The target is a transcriptional coactivator p15 (PC4) C-terminal domain-containing protein, or possibly one domain of it: MDTKNLKFTDETVELVEFIGEKKFSNTQSIKTLIIEKDGKRFISLQKWWRESTDEPWKEGKGFHLKVEEAKGLINDLDKALNRLA

The starting design is a 94-residue minibinder: MKEYSPEEIERIAEKVGEVLEELAKTQTLEMFGKVKEKVEEILESYPSAALLKAVDRQLDKYFDFIPDLEIKALLFLIMIEVLEAIGEAEEAEQ

This is the structural model for those sequences.
């Protein structure tokens, strides 16, 4: 299965590195990527979907985070989850 | 076991949307807790894939209207739970 078969909505976005994936089915997944746009790098954490295994993955809802945003979010989510437990 | 008409599915999903709309306006942990409770209530009802997909569409709709990064990320965790449930429901219904 080719993890490089990703179709970004913005064609100027480039995949730098595939970090990880959680598949919920053959057509629904969450992917963590390092991407680049206009010389800047982001951490992408998004839903990805496709109509069948024969089609490329398409972007769903999620985040494009700067490194500092990701660090802050990890800390804030840890606190929030402890309060909701 | 529990079959809803398309009309009933839409009505249930719209109730989730109402709470999501309020979350988008307030962006508080309290209101997120109410969204979480509503979605978990549905998940505990052994819902069909069709119902879960309707809930997923409501989640996607309101996700773009939540600029607070912490609340947006918490909502994303709920979206993950719904996606997991869809996968399970589809396997059971094949």
């Amino acid at each position: 299965m080719d993890t490089k078969n990703l179709k970004f909505t913005d064609e100027t976005v480039e995949l730098v590195e595939f970090i990880g994936e959680k598949k919920f089915s053959n057509t629904q997944s969450i992917k963590t990527l390092i991407i680049e746009k206009d010389g800047k790098r982001f951490i992408s954490l998004q839903k990805w979907w496709r109509e069948s295994t024969d089609e490329p993955w398409k972007e769903g809802k999620g985040f494009h985070l700067k490194v500092e945003e990701a660090k802050g979010l990890i800390n804030d989510l840890d606190k929030a989850l402890n309060r909701l437990a | 076991m529990k079959e809803y008409s398309p009309e009933e599915i839409e009505r249930i999903a719209e109730k989730v949307g109402e709470v999501l709309e309020e979350l988008a306006k307030t962006q508080t942990l309290e209101m997120f807790g109410k969204v979480k409770e509503k979605v978990e209530e549905i998940l505990e009802s052994y819902p069909s894939a069709a119902l879960l997909k309707a809930v997923d569409r409501q989640l996607d709709k309101y996700f773009d209207f939540i600029p607070d990064l912490e609340i947006k990320a918490l909502l994303f965790l709920i979206m993950i739970e719904v996606l997991e449930a869809i996968g399970e429901a589809e396997e059971a219904e094949q």

The site spans the target's strands, including F24, I30, K47, K61 and F63, and a helical stretch bearing L73, D76, L77, A80, L81 and L84. The binder lays its fourth helix across this surface, with its second and third helices at the edges. All structures and outcomes here are computed, with binding judged by scoring predicted interfaces and never measured. Each candidate mutates the incumbent, the best design so far, and is compared with it.

## Position 83

Q: Binder L83 rests against target F24 and K47. What does L83->Q do?

A: The candidate is a poorer predicted binder. Glutamine reaches the same residues, but its polar amide probably suits the aromatic ring and lysine stem less well than leucine does.

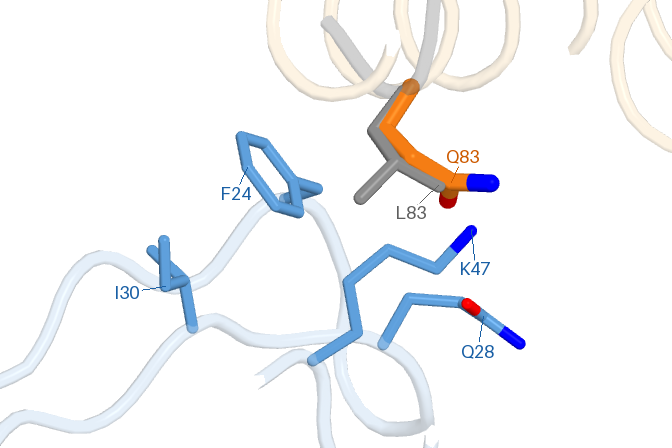
L83->Q beside target F24, Q28, I30 and K47, with the old side chain gray, the new one orange and target residues blue. Each close-up shows one of several predicted models, with close polar atoms joined by dashes; only those that persist from model to model count as bonds in the text.

## Position 33

Q: G33, in the binder's second helix, has no steady target contact. How does G33->K fare?

A: It is superior by the score and becomes the incumbent. Lysine now leans on target L84. Its hydrocarbon stem may cover that leucine, and replacing glycine may also steady the helix.

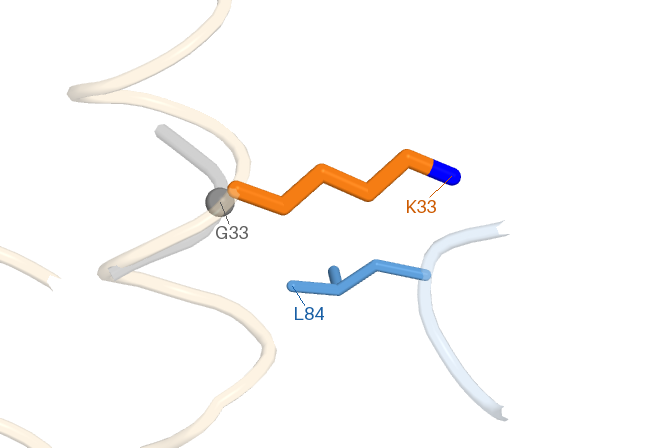
G33->K near target L84.

## Positions 56 and 73

Q: Binder D56 forms a salt bridge with target K47, while A73 sits against target F63, L73 and L77. What comes of D56->S/A73->F?

A: Predicted binding is far poorer. Serine loses the bridge and only grazes K47, while phenylalanine keeps alanine's partners and adds target L45. The lost charge pair, crowding by the ring, or both could be responsible.

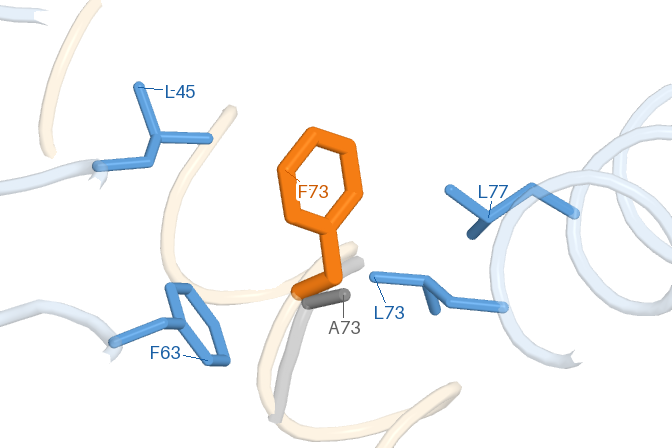
A73->F among target L45, F63, L73 and L77.

## Positions 33 and 56

Q: Binder K33 touches target L84, and D56 pairs with target K47. What about K33->H/D56->E?

A: This candidate is far inferior by the score. Histidine still meets L84 and glutamate still bridges to K47, although binder F76 loses touch with K47. The contacts do little to explain so large a drop.

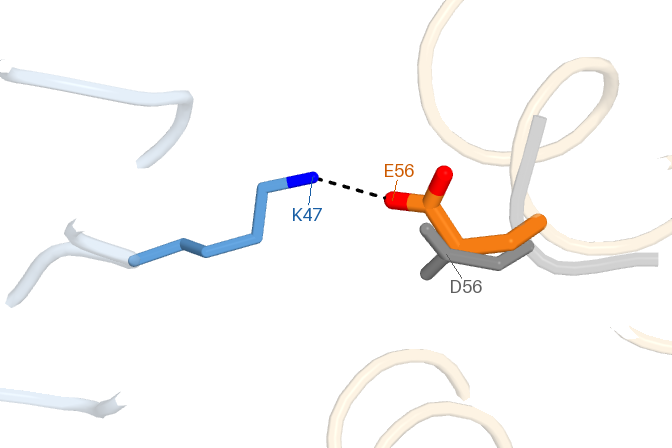
D56->E beside target K47.

## Positions 70, 74 and 92

Q: Binder E70 touches target A80 and the like-charged D76, L74 lies on target L77 and A80, and A92 has no steady contact. How does E70->Q/L74->I/A92->E compare?

A: It is a much poorer predicted binder. Glutamine hydrogen-bonds to the backbone of D76, but isoleucine only brushes L77 and A80, and binder F76 loses target G62. E92 makes no steady contact. Looser packing at 74 is a plausible cause, though it is not tested alone.

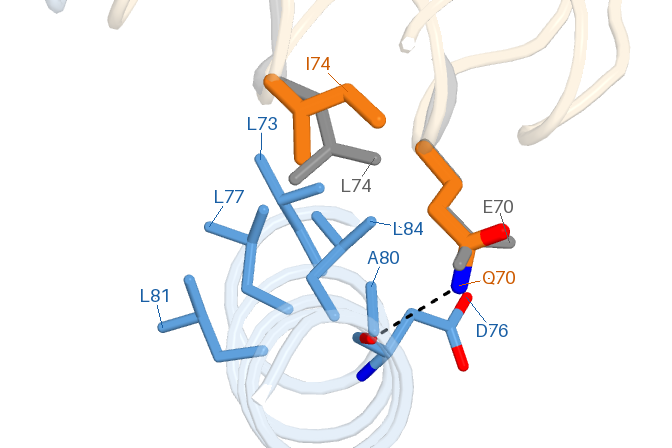
E70->Q/L74->I facing target L73, D76, L77, A80, L81 and L84.

## Positions 70 and 73

Q: Binder E70 still lies near target D76 and A80, and A73 against target F63, L73 and L77. What happens with E70->R/A73->G?

A: The pair is superior by the score, and both mutations carry forward. Arginine rests on D76, removing the like-charge pairing without forming a salt bridge. Glycine scarcely touches alanine's partners, while binder L77 gains target L81. Less repulsion and a closer-seated helix could each contribute.

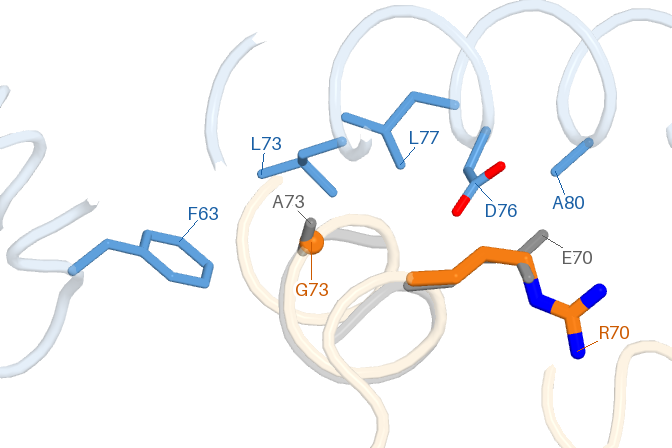
E70->R/A73->G with target F63, L73, D76, L77 and A80.

## Position 73

Q: Binder G73 only skims target F63, L73 and L77. What does G73->S change?

A: The result is a poorer predicted binder. Serine presses on these residues, and binder R70 and L74 gain target A80 and L84, respectively. However, binder L69 loses target L73, and binder L77 loses target L81. Even a small polar group seems to shift the helix in this tight, nonpolar spot.

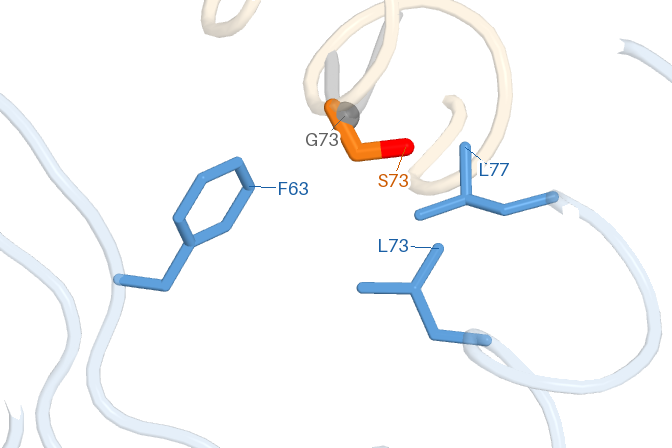
G73->S against target F63, L73 and L77.

## Positions 33 and 70

Q: Binder K33 contacts target L84, and R70 contacts target D76. Where does K33->G/R70->Q land?

A: It is inferior by the score. Glycine gives up L84, reversing the earlier gain at 33. Glutamine still touches D76 but lacks a complementary charge, which may add to the loss.

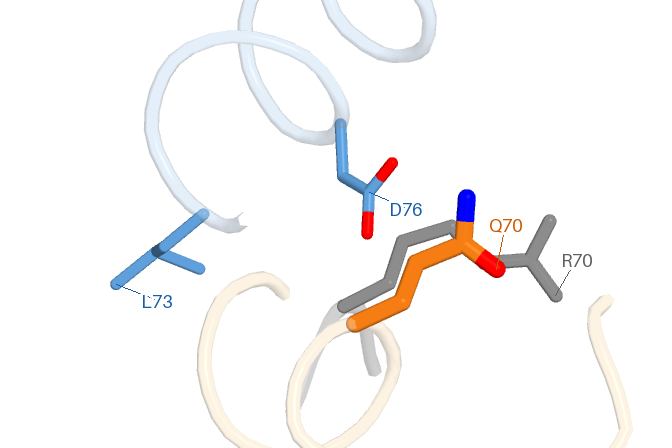
R70->Q near target L73 and D76.

## Positions 64, 69 and 74

Q: Binder D64 bridges to target K61, L69 nestles against target F63, L65 and L73, and L74 meets target L77, A80 and L81. What follows from D64->Q/L69->I/L74->F?

A: Predicted binding is much poorer, and the complex cannot be modelled reliably. Removing a charge while reshaping both leucines may disturb too much, but their effects cannot be separated.

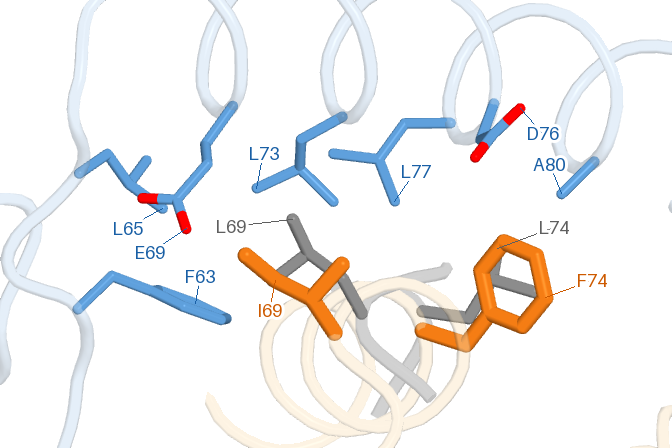
L69->I/L74->F with target F63, L65, E69, L73, D76, L77 and A80.

## Position 76

Q: Binder F76 lies among target I30, L45, Q46, K47, G62 and F63. What is the effect of F76->R?

A: The candidate is far inferior by the score, with no dependable placement on the target. Arginine would put a positive charge into a largely nonpolar patch near K47, so the phenyl ring is probably a central anchor.

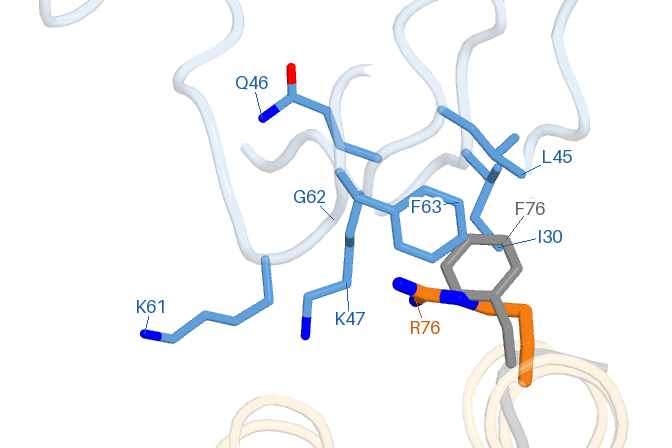
F76->R amid target I30, L45, Q46, K47, K61, G62 and F63.

## Positions 29 and 69

Q: In the incumbent, binder L29 touches target R83, and L69 touches target F63, L65 and L73. How does L29->R/L69->V do?

A: It is a far poorer predicted binder. Arginine finds no steady partner, and valine only grazes F63 and L73. Binder F32 and K33 lose target L84, and target L77 trades binder L74 for binder L77. Repulsion from R83 and valine's shorter reach are both possible causes.

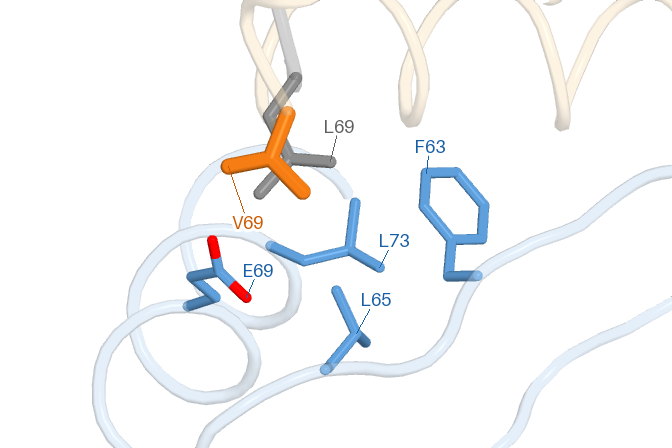
L69->V near target F63, L65, E69 and L73.

## Positions 43, 51 and 87

Q: Binder L43 and L51 have no steady target contact, and G87 just brushes target F24. What does L43->I/L51->V/G87->K yield?

A: This is a better predicted binder, and all three mutations enter the incumbent. Lysine lies on F24, binder L83 gains target Q28 and I30, and E84 packs against target K22. Binder F76 loses target K47, and I80 loses F24. Covering F24 with the lysine stem may help, though I43 and V51, still away from the target, could act through the fold.

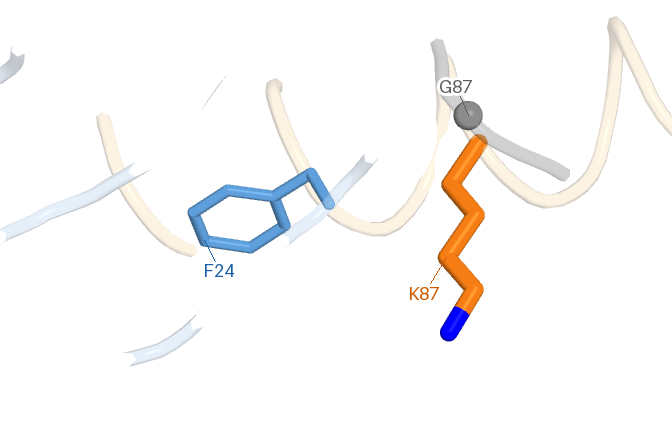
G87->K beside target F24.

## Positions 73 and 84

Q: Binder G73 skims target F63, L73 and L77, while E84 touches target F24 and bridges to K22. What results from G73->D/E84->L?

A: It is far inferior by the score, and its binding position is uncertain. Aspartate would bring charge into a cramped nonpolar spot, and leucine cannot keep the salt bridge. Either might be enough.

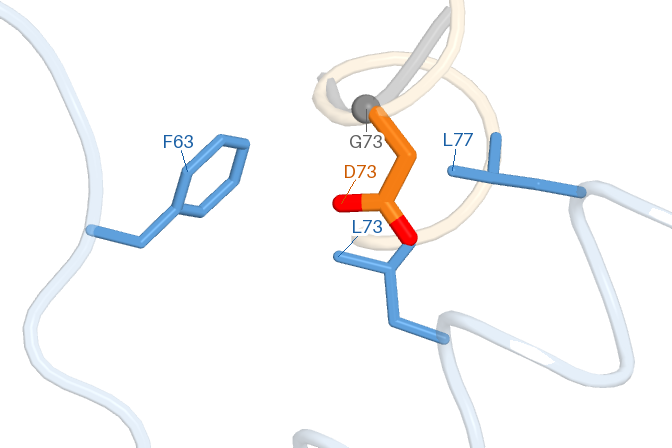
G73->D laid onto the earlier design's pose, with target F63, L73 and L77.

## Positions 60, 63 and 83

Q: Binder D60 bridges to target K47 and touches K61, binder F63 covers target K61, G62 and F63, and L83 meets target F24, Q28, I30 and K47. How does D60->P/F63->L/L83->Y turn out?

A: Predicted binding is far poorer, with no trustworthy arrangement of the complex. Proline removes a charge and may distort the third helix, leucine offers less surface than a ring, and tyrosine may crowd its neighbors. None can be singled out.

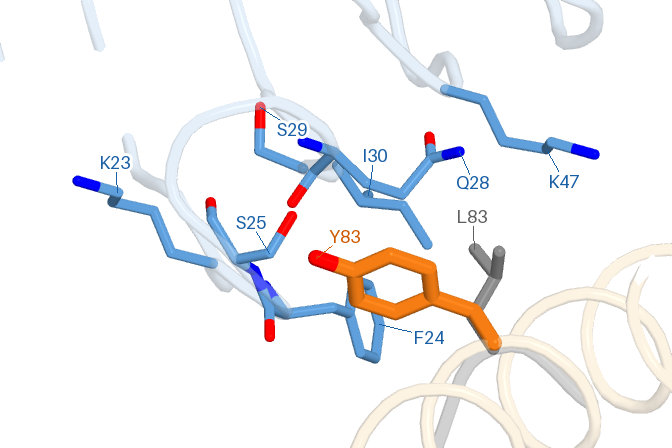
L83->Y laid onto the earlier design's pose, near target F24, Q28, I30 and K47.

## Positions 63, 72 and 74

Q: Binder F63 lies along target K61, G62 and F63, K72 also touches target F63, and L74 contacts target L77, A80 and L81. What about F63->Y/K72->G/L74->F?

A: This candidate is much inferior by the score and cannot be placed with confidence. Glycine removes packing against target F63, while the other mutations add bulk. Both candidates with phenylalanine at 74 fare badly, but neither isolates it.

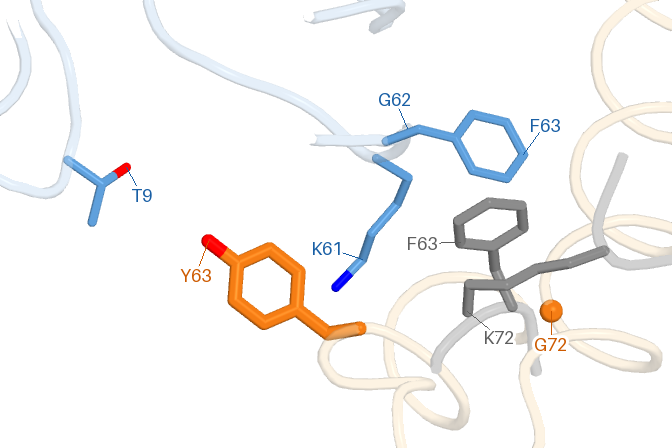
F63->Y/K72->G laid onto the earlier design's pose, with target T9, K61, G62 and F63.

## Positions 73 and 83

Q: Binder G73 lies lightly over target F63, L73 and L77, and L83 against target F24, Q28, I30 and K47. What does G73->E/L83->F bring?

A: It is a far poorer predicted binder. Glutamate touches F63 and L73 but comes close to the like-charged target D76, and phenylalanine misses I30. Binder F76, L77 and I80 gain contacts, while F32 and K33 lose target L84 and L69 loses target L65. Repulsion and added bulk may together shift the binder.

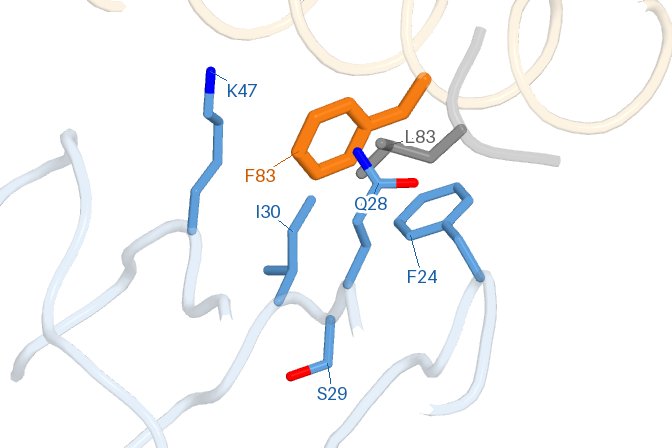
L83->F beside target F24, Q28, S29, I30 and K47.

## What the target wants

The best design overall carries G33->K/L43->I/L51->V/E70->R/A73->G/G87->K: MKEYSPEEIERIAEKVGEVLEELAKTQTLEMFKKVKEKVEEIIESYPSAAVLKAVDRQLDKYFDFIPDLRIKGLLFLIMIEVLEAIKEAEEAEQ

It is a far better predicted binder than the start, and its interface is modelled with confidence.

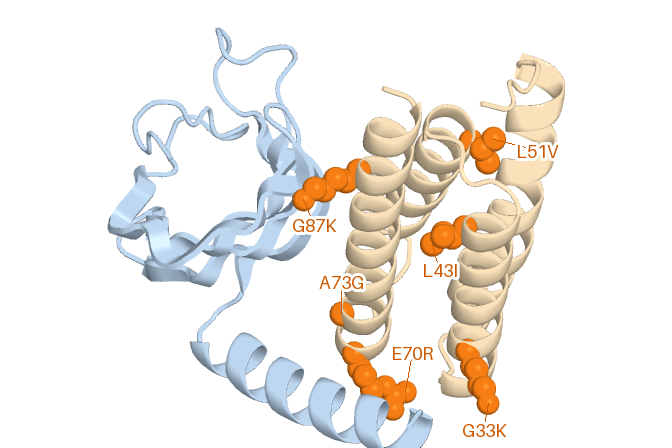
The final complex, with the target pale blue, the binder pale orange and side chains that differ from the start as orange spheres.

The predictions favor a nonpolar face on the binder's fourth helix. F76 anchors it on the target's strands, L69 and L74 meet the target's nonpolar helical surface, and L83 sits by target F24 and I30. Position 73 appears to need very little bulk, with glycine in the best design. Binder F63 and K72 help cover target F63.

Around the edges, the predictions favor keeping acidic D56, D60, D64 and E84 opposite target K47, K61 and K22. Lysine at 33 helps beside target L84. Arginine at 70 near target D76 and lysine at 87 over target F24 also appear suitable, though each arrives with other mutations.

The clearest things to avoid are arginine at 76, serine at 73 and glutamine at 83, each tested alone. Evidence from combined mutations also discourages acids or rings at 73, rings at 74 or 83, and beta-branched replacements for L69 or L74.